# Editing a minibinder against a thioredoxin-like [2Fe-2S] ferredoxin

The target is a thioredoxin-like [2Fe-2S] ferredoxin from the Bacteroidota/Chlorobiota group.

Target sequence: MSKKYELPSQVVCMCMGSKCRKYNKDYYKDLKDALKKSHLHHQVEILKTDCTGRCKFAPVVCFQPQNRWLIDFSEKEWQKNIQDLFEIKL

Starting binder sequence: QNYFKLNPGQAAKLRKAFKAFIKKMKKKYSKIYEEIKKEFGGSLSKKEIEEIIKTQVKERIENWENFLKQL

Computed backbone of the complex, before any changes:
Amino acid sequence: MSKKYELPSQVVCMCMGSKCRKYNKDYYKDLKDALKKSHLHHQVEILKTDCTGRCKFAPVVCFQPQNRWLIDFSEKEWQKNIQDLFEIKL
Amino acid sequence: QNYFKLNPGQAAKLRKAFKAFIKKMKKKYSKIYEEIKKEFGGSLSKKEIEEIIKTQVKERIENWENFLKQL
């Protein structure tokens, strides 16, 4: 009942610069859909950010407030971190 | 380790994104009491609505504001 009025307690920052978007475009869609399916989309906000100047480390994502950063990561690493942090299946 | 050092330009872009996020949350806060009352006013008391606002909205905004000061 009250969860849709809940403001997010966690943020996933996803870089959408030209090199990062190549990977993060699909990762963003997958995460957004998985959060909604698991009823976590009111608790976790996805922020799409402009290029951070670290494109040689693409793709780049961070999780806040935990201050966890993923750089130059594989799809398996992405899935594992999402499962570990949010206990959801991608 | 979860520590990734940002240069000043990268930090500024992240702060900008978080400032916009907090501003969006504050705008939602100003409307949430009325939206909850409109949707659930027949089934929730004023006290119950205020408790939802406190825990899910007001405290959450304060936590992110404190986080931004540290970022």
């Amino acid at each position: 009942m009250s969860k849709k009025y809940e403001l997010p307690s966690q943020v996933v920052c996803m870089c959408m610069g030209s090199k990062c978007r190549k990977y993060n475009k699909d990762y963003y869609k997958d995460l957004k859909d998985a959060l909604k399916k698991s009823h976590l989309h009111h608790q976790v906000e996805i922020l799409k950010t402009d290029c951070t100047g670290r494109c040689k480390f693409a793709p780049v994502v961070c999780f806040q407030p935990q201050n966890r950063w993923l750089i130059d990561f594989s799809e398996k690493e992405w899935q594992k971190n999402i499962q570990d942090l949010f206990e959801i299946k991608l | 380790q979860n520590y990734f050092k940002l240069n000043p330009g990268q930090a500024a872009k992240l702060r900008k994104a978080f400032k916009a996020f907090i501003k969006k949350m504050k705008k939602k806060y100003s409307k949430i009491y009325e939206e909850i009352k409109k949707e659930f006013g027949g089934s929730l008391s004023k006290k119950e609505i205020e408790e939802i606002i406190k825990t899910q909205v007001k405290e959450r905004i304060e936590n992110w504001e404190n986080f931004l000061k540290q970022l």

All structures and outcomes described here are computed predictions, plausible but untested by experiment.

## Trial 1: F21I

F21I seems to hurt predicted binding severely. In the baseline, the best design so far, F21 on the binder's first helix rests against target P8, V11, E45 and L47. Isoleucine yields no reliable model of the complex, which suggests that a smaller, branched side chain cannot replace the broad ring.

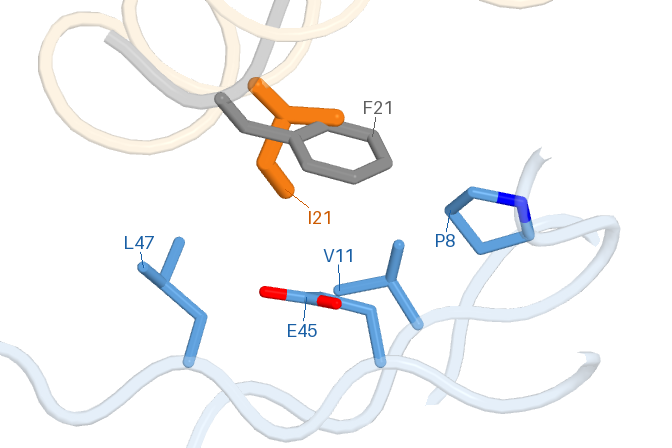
F21I beside target P8, V11, E45 and L47, with the old side chain gray, the new one orange and target residues blue. The close-ups each come from a single predicted structure, whose polar contacts are dashed; only those that persist from model to model count as bonds in the text.

## Trial 2: N2W/W64T

Following N2W/W64T, the complex is predicted to be far less stable, and the binder cannot be placed with confidence. Its loop residue N2 only grazes the target, whereas W64, on the second helix, hydrogen-bonds to the backbone of target P8 and covers S9, Q10, V11, Q64 and P65. Losing tryptophan there is the likelier cause, although the edits are not separated.

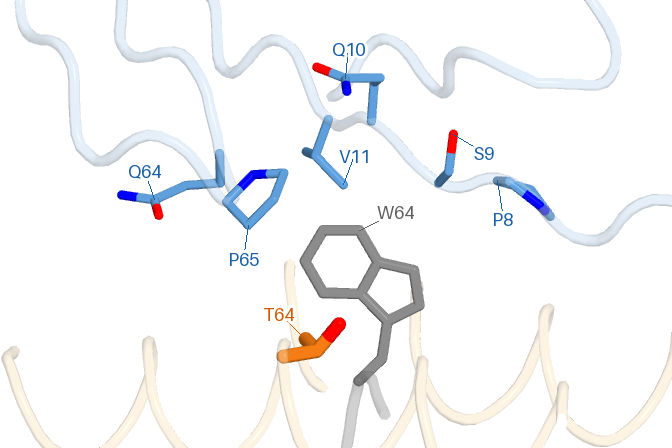
W64T beside target P8, S9, Q10, V11, Q64 and P65.

## Trial 3: Q10D

Against the baseline, the Q10D variant roughly ties on predicted affinity. This first-helix position trades packing against target T52 for a salt bridge with target R54. The charges are complementary, but the gain may merely offset the lost contact. The edit is not kept.

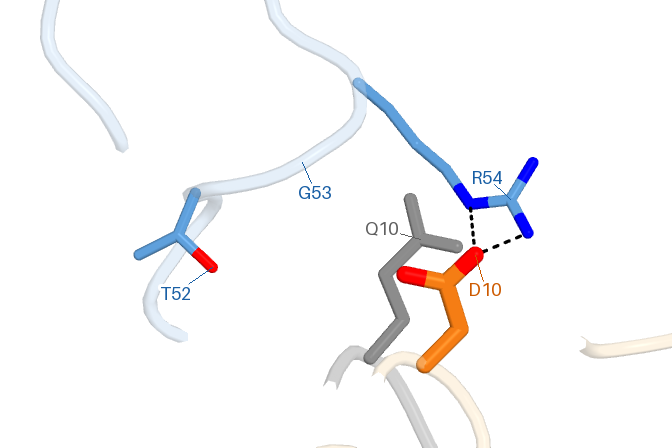
Q10D near target T52, G53 and R54.

## Trial 4: F4W

F4W behaves in the model much like the baseline and is not adopted. In the binder's opening loop, phenylalanine touches target W69 and I71, while tryptophan retains only W69. Binder F40 also leaves target Y5. The larger ring appears to offer no advantage.

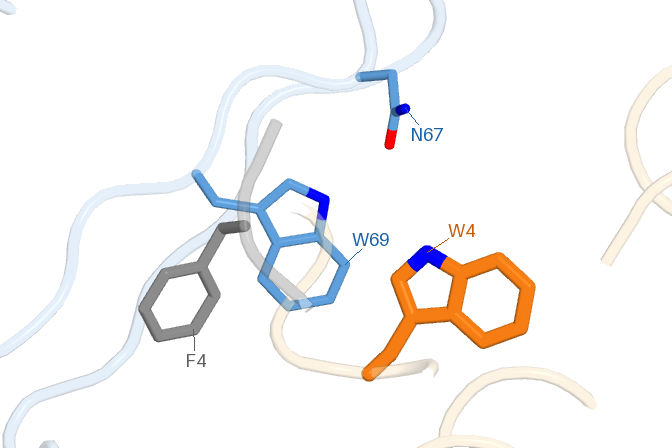
F4W near target N67 and W69, with the old binder overlaid on the new pose.

## Trial 5: M25K/E35S

The predicted effect of M25K/E35S on binding is strongly detrimental. On the first helix, M25 lies against target L7 and P8, and E35 against target Y5. The variant has no dependable bound arrangement, and this trial alone cannot assign the loss to either edit.

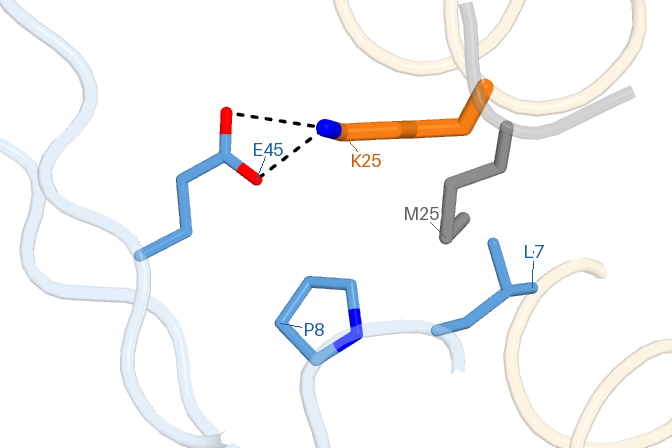
M25K beside target L7, P8 and E45.

## Trial 6: N2D

The edit N2D leaves predicted binding essentially unchanged. The binder's asparagine only brushes target N67 and W69, and aspartate makes no lasting contact, so this loop position probably contributes little. The baseline stands.

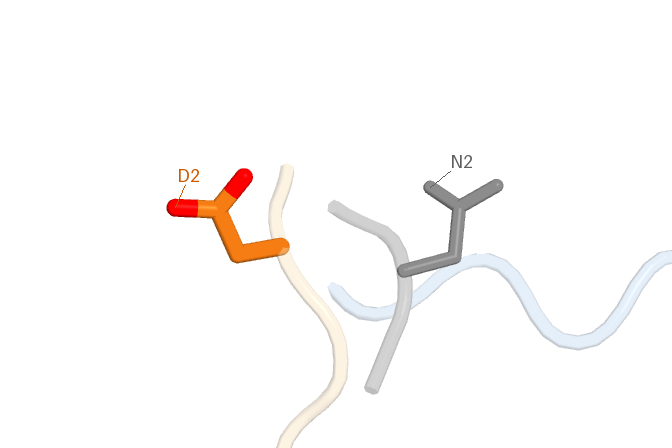
N2D, with the old binder overlaid on the new pose and no target residue close enough to draw.

## Trial 7: A17E

A17E seems to hurt predicted binding. On the first helix, alanine sits just within reach of target L47 and T49, and glutamate packs against T49. Binder F67 gains target C62 and W69, but binder F18 loses target Q64, F21 loses P8, and K24 loses its salt bridge to E45. The longer, charged side chain may unsettle the helix's fit.

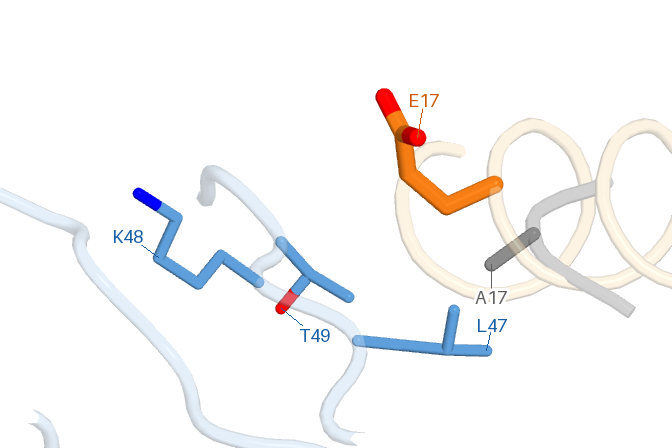
A17E beside target L47, K48 and T49.

## Trial 8: W64Y

Following W64Y, the modelled complex is less stable. Tyrosine preserves the hydrogen bond to the backbone of target P8 but gives up the packing on S9, Q10, V11, Q64 and P65. Binder E39, F40 and R60 also lose contacts. The hydrogen bond alone appears insufficient without tryptophan's wide surface.

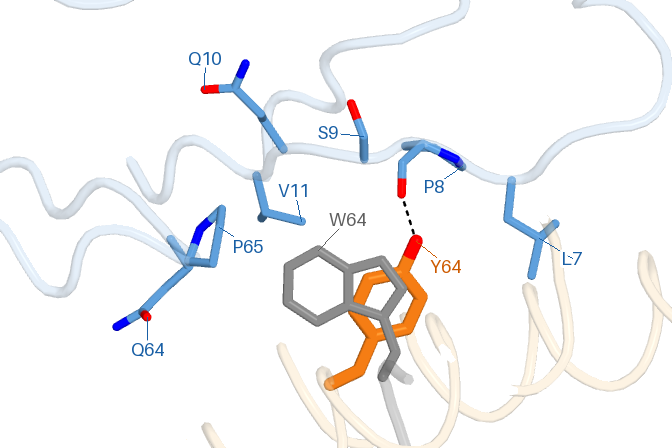
W64Y beside target L7 through V11, Q64 and P65.

## Trial 9: L44S

Against the baseline, L44S loses on predicted affinity. Neither side chain in this binder loop touches the target steadily, so direct contacts do not explain the result. Elsewhere, binder F40 leaves target M1 and Y5 and M25 leaves L7, while binder K28, I32 and E35 gain contacts. Leucine may help hold the binder's own shape.

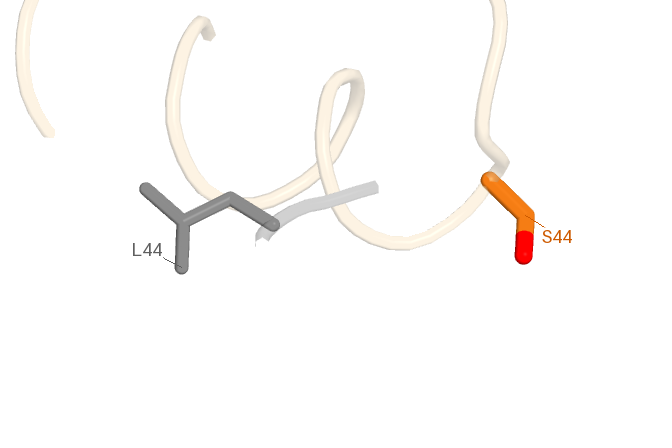
L44S, with the old binder overlaid on the new pose and no target residue close enough to draw.

## Trial 10: M25K

M25K behaves in the model as a severely compromised binder, with no credible docked structure. This edit alone therefore suffices for a loss like that of trial 5. Methionine offers target L7 and P8 a flexible, nonpolar surface, whereas lysine probably brings a charge where it is costly to bury.

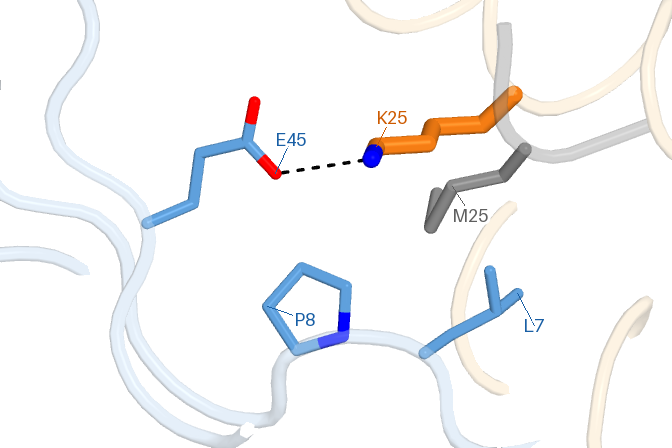
M25K beside target L7, P8 and E45.

## Trial 11: Q56Y

The predicted effect of Q56Y on binding is favorable, and the variant becomes the baseline. On the second helix, tyrosine keeps glutamine's packing against target E6 and its backbone-to-backbone hydrogen bond with target L7, while binder R60 stops packing on target P8. These contacts do not explain the gain, though the ring may cover the target's N-terminal segment more fully.

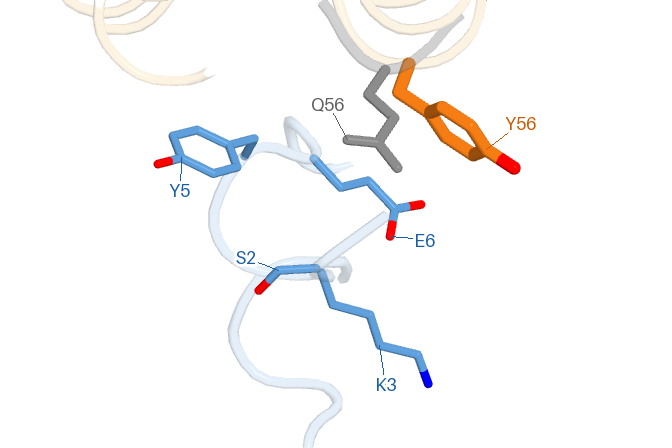
Q56Y near target S2, K3, Y5 and E6.

## Trial 12: E35D

With E35D, predicted binding stays about the same. This first-helix position exchanges a backbone hydrogen bond with target Y5 for packing on the same residue, and binder Q10 regains target T52. Either acidic side chain seems acceptable, and glutamate is retained.

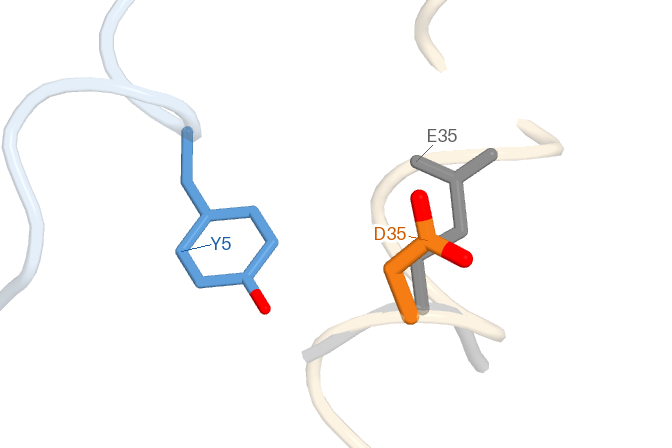
E35D beside target Y5.

## Trial 13: I36S

I36S seems to weaken predicted binding. Isoleucine on the first helix lies against the ring of target Y5, whereas serine only skims target M1. Binder E39 also loses Y5, and Y56 loses target E6, although binder Q10 and K13 gain target T52 and D50. Serine is probably too small and polar to support the ring.

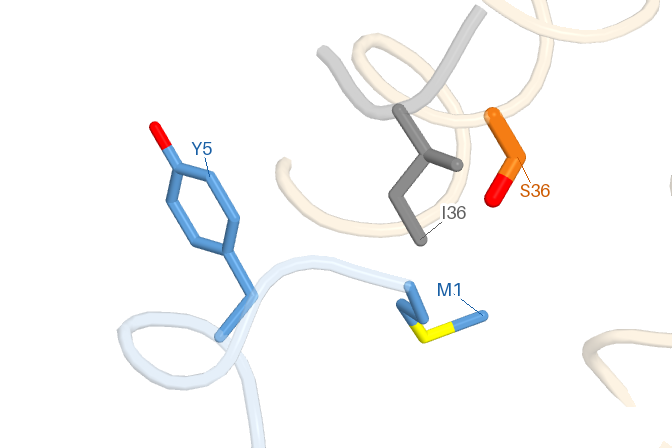
I36S near target M1 and Y5.

## Trial 14: K28R/V57T

Following K28R/V57T, the complex is predicted to be far more stable, and both edits enter the baseline. On the first helix, lysine hardly reaches target L7, but arginine packs against it and forms a salt bridge with target E45. On the second, threonine maintains the contact with L7 made by the similarly shaped valine.

Binder I32 gains target L7 and I53 gains M1, while binder E39 loses its salt bridge to target K4 and its packing on Y5, and R60 its packing on E6. Arginine's reach is a plausible explanation for the improvement, but neither edit is tested alone.

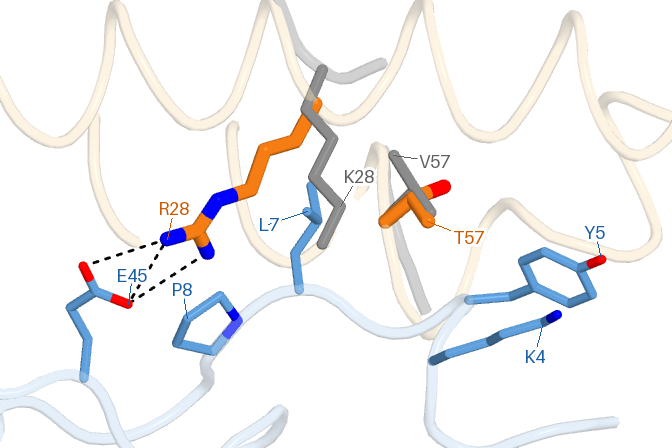
K28R/V57T near target K4, Y5, L7, P8 and E45.

## Trial 15: K13A/F21Y

Against the baseline, K13A/F21Y loses on predicted affinity. Alanine gives up this first-helix lysine's contact with target C51. Tyrosine hydrogen-bonds to target E45 and still packs on E45 and L47, but leaves P8 and V11. Binder K24 loses its salt bridge to E45, M25 loses target L7, and Y56 loses M1. The hydroxyl may draw the ring out of position, though either edit could be responsible.

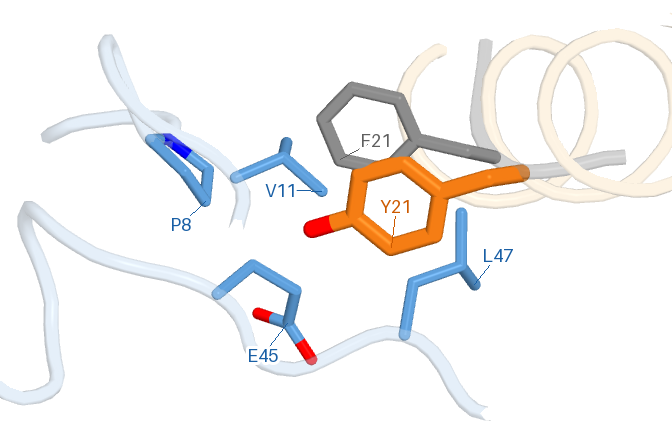
F21Y beside target P8, V11, E45 and L47.

## Trial 16: R60G

R60G behaves in the model as a much weaker binder. On the second helix, arginine forms a salt bridge with target E6, hydrogen-bonds to the backbone of L7 and packs on S9. Glycine sustains none of this, and binder I53 also leaves target M1. Glycine's flexibility may additionally loosen the helix.

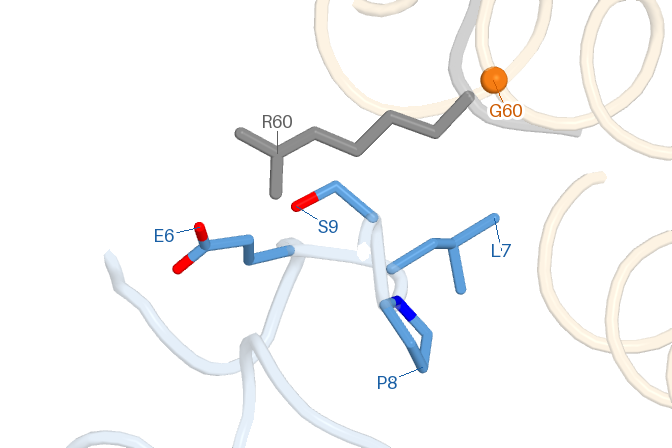
R60G beside target E6, L7, P8 and S9.

## The final design: K28R/Q56Y/V57T

The best design overall comes from trial 14. It has a confidently modelled interface and is predicted to bind far better than the starting design.

Final binder sequence: QNYFKLNPGQAAKLRKAFKAFIKKMKKRYSKIYEEIKKEFGGSLSKKEIEEIIKTYTKERIENWENFLKQL

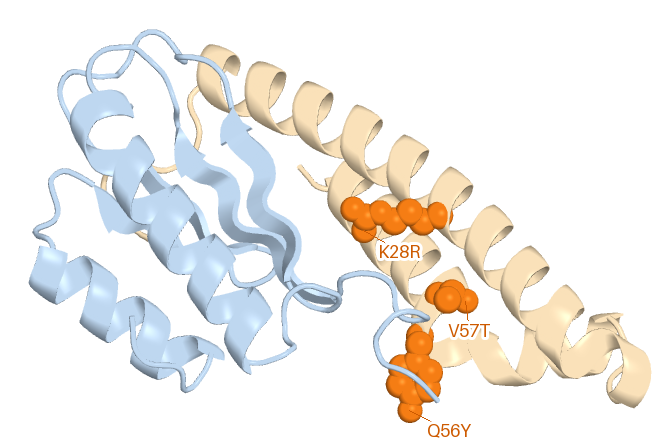
The final complex, with the target pale blue, the binder pale orange and the side chains that differ from the start as orange spheres.

## What the target wants from a binder

The predictions favor nonpolar cover over the target's N-terminal segment and the adjoining strands. Binder position 21 does best with phenylalanine against target P8, V11, E45 and L47, and position 64 with tryptophan, which combines broad packing with a backbone hydrogen bond. Methionine at 25 and isoleucine at 36 suit target L7 and Y5. Binder L14, F18, I61 and F67 extend this surface, although they are never varied.

Around it, the predictions favor binder R60 paired with target E6, tyrosine at binder position 56, and the combination of R28, reaching target E45, with T57. Binder positions 2, 4, 10 and 35 tolerate the individual edits N2D, F4W, Q10D and E35D without gain.

The predictions disfavor smaller side chains at binder positions 21, 36, 60 and 64, lysine at 25 and glutamate at 17. They also favor keeping binder L44, even though it makes no steady contact with the target.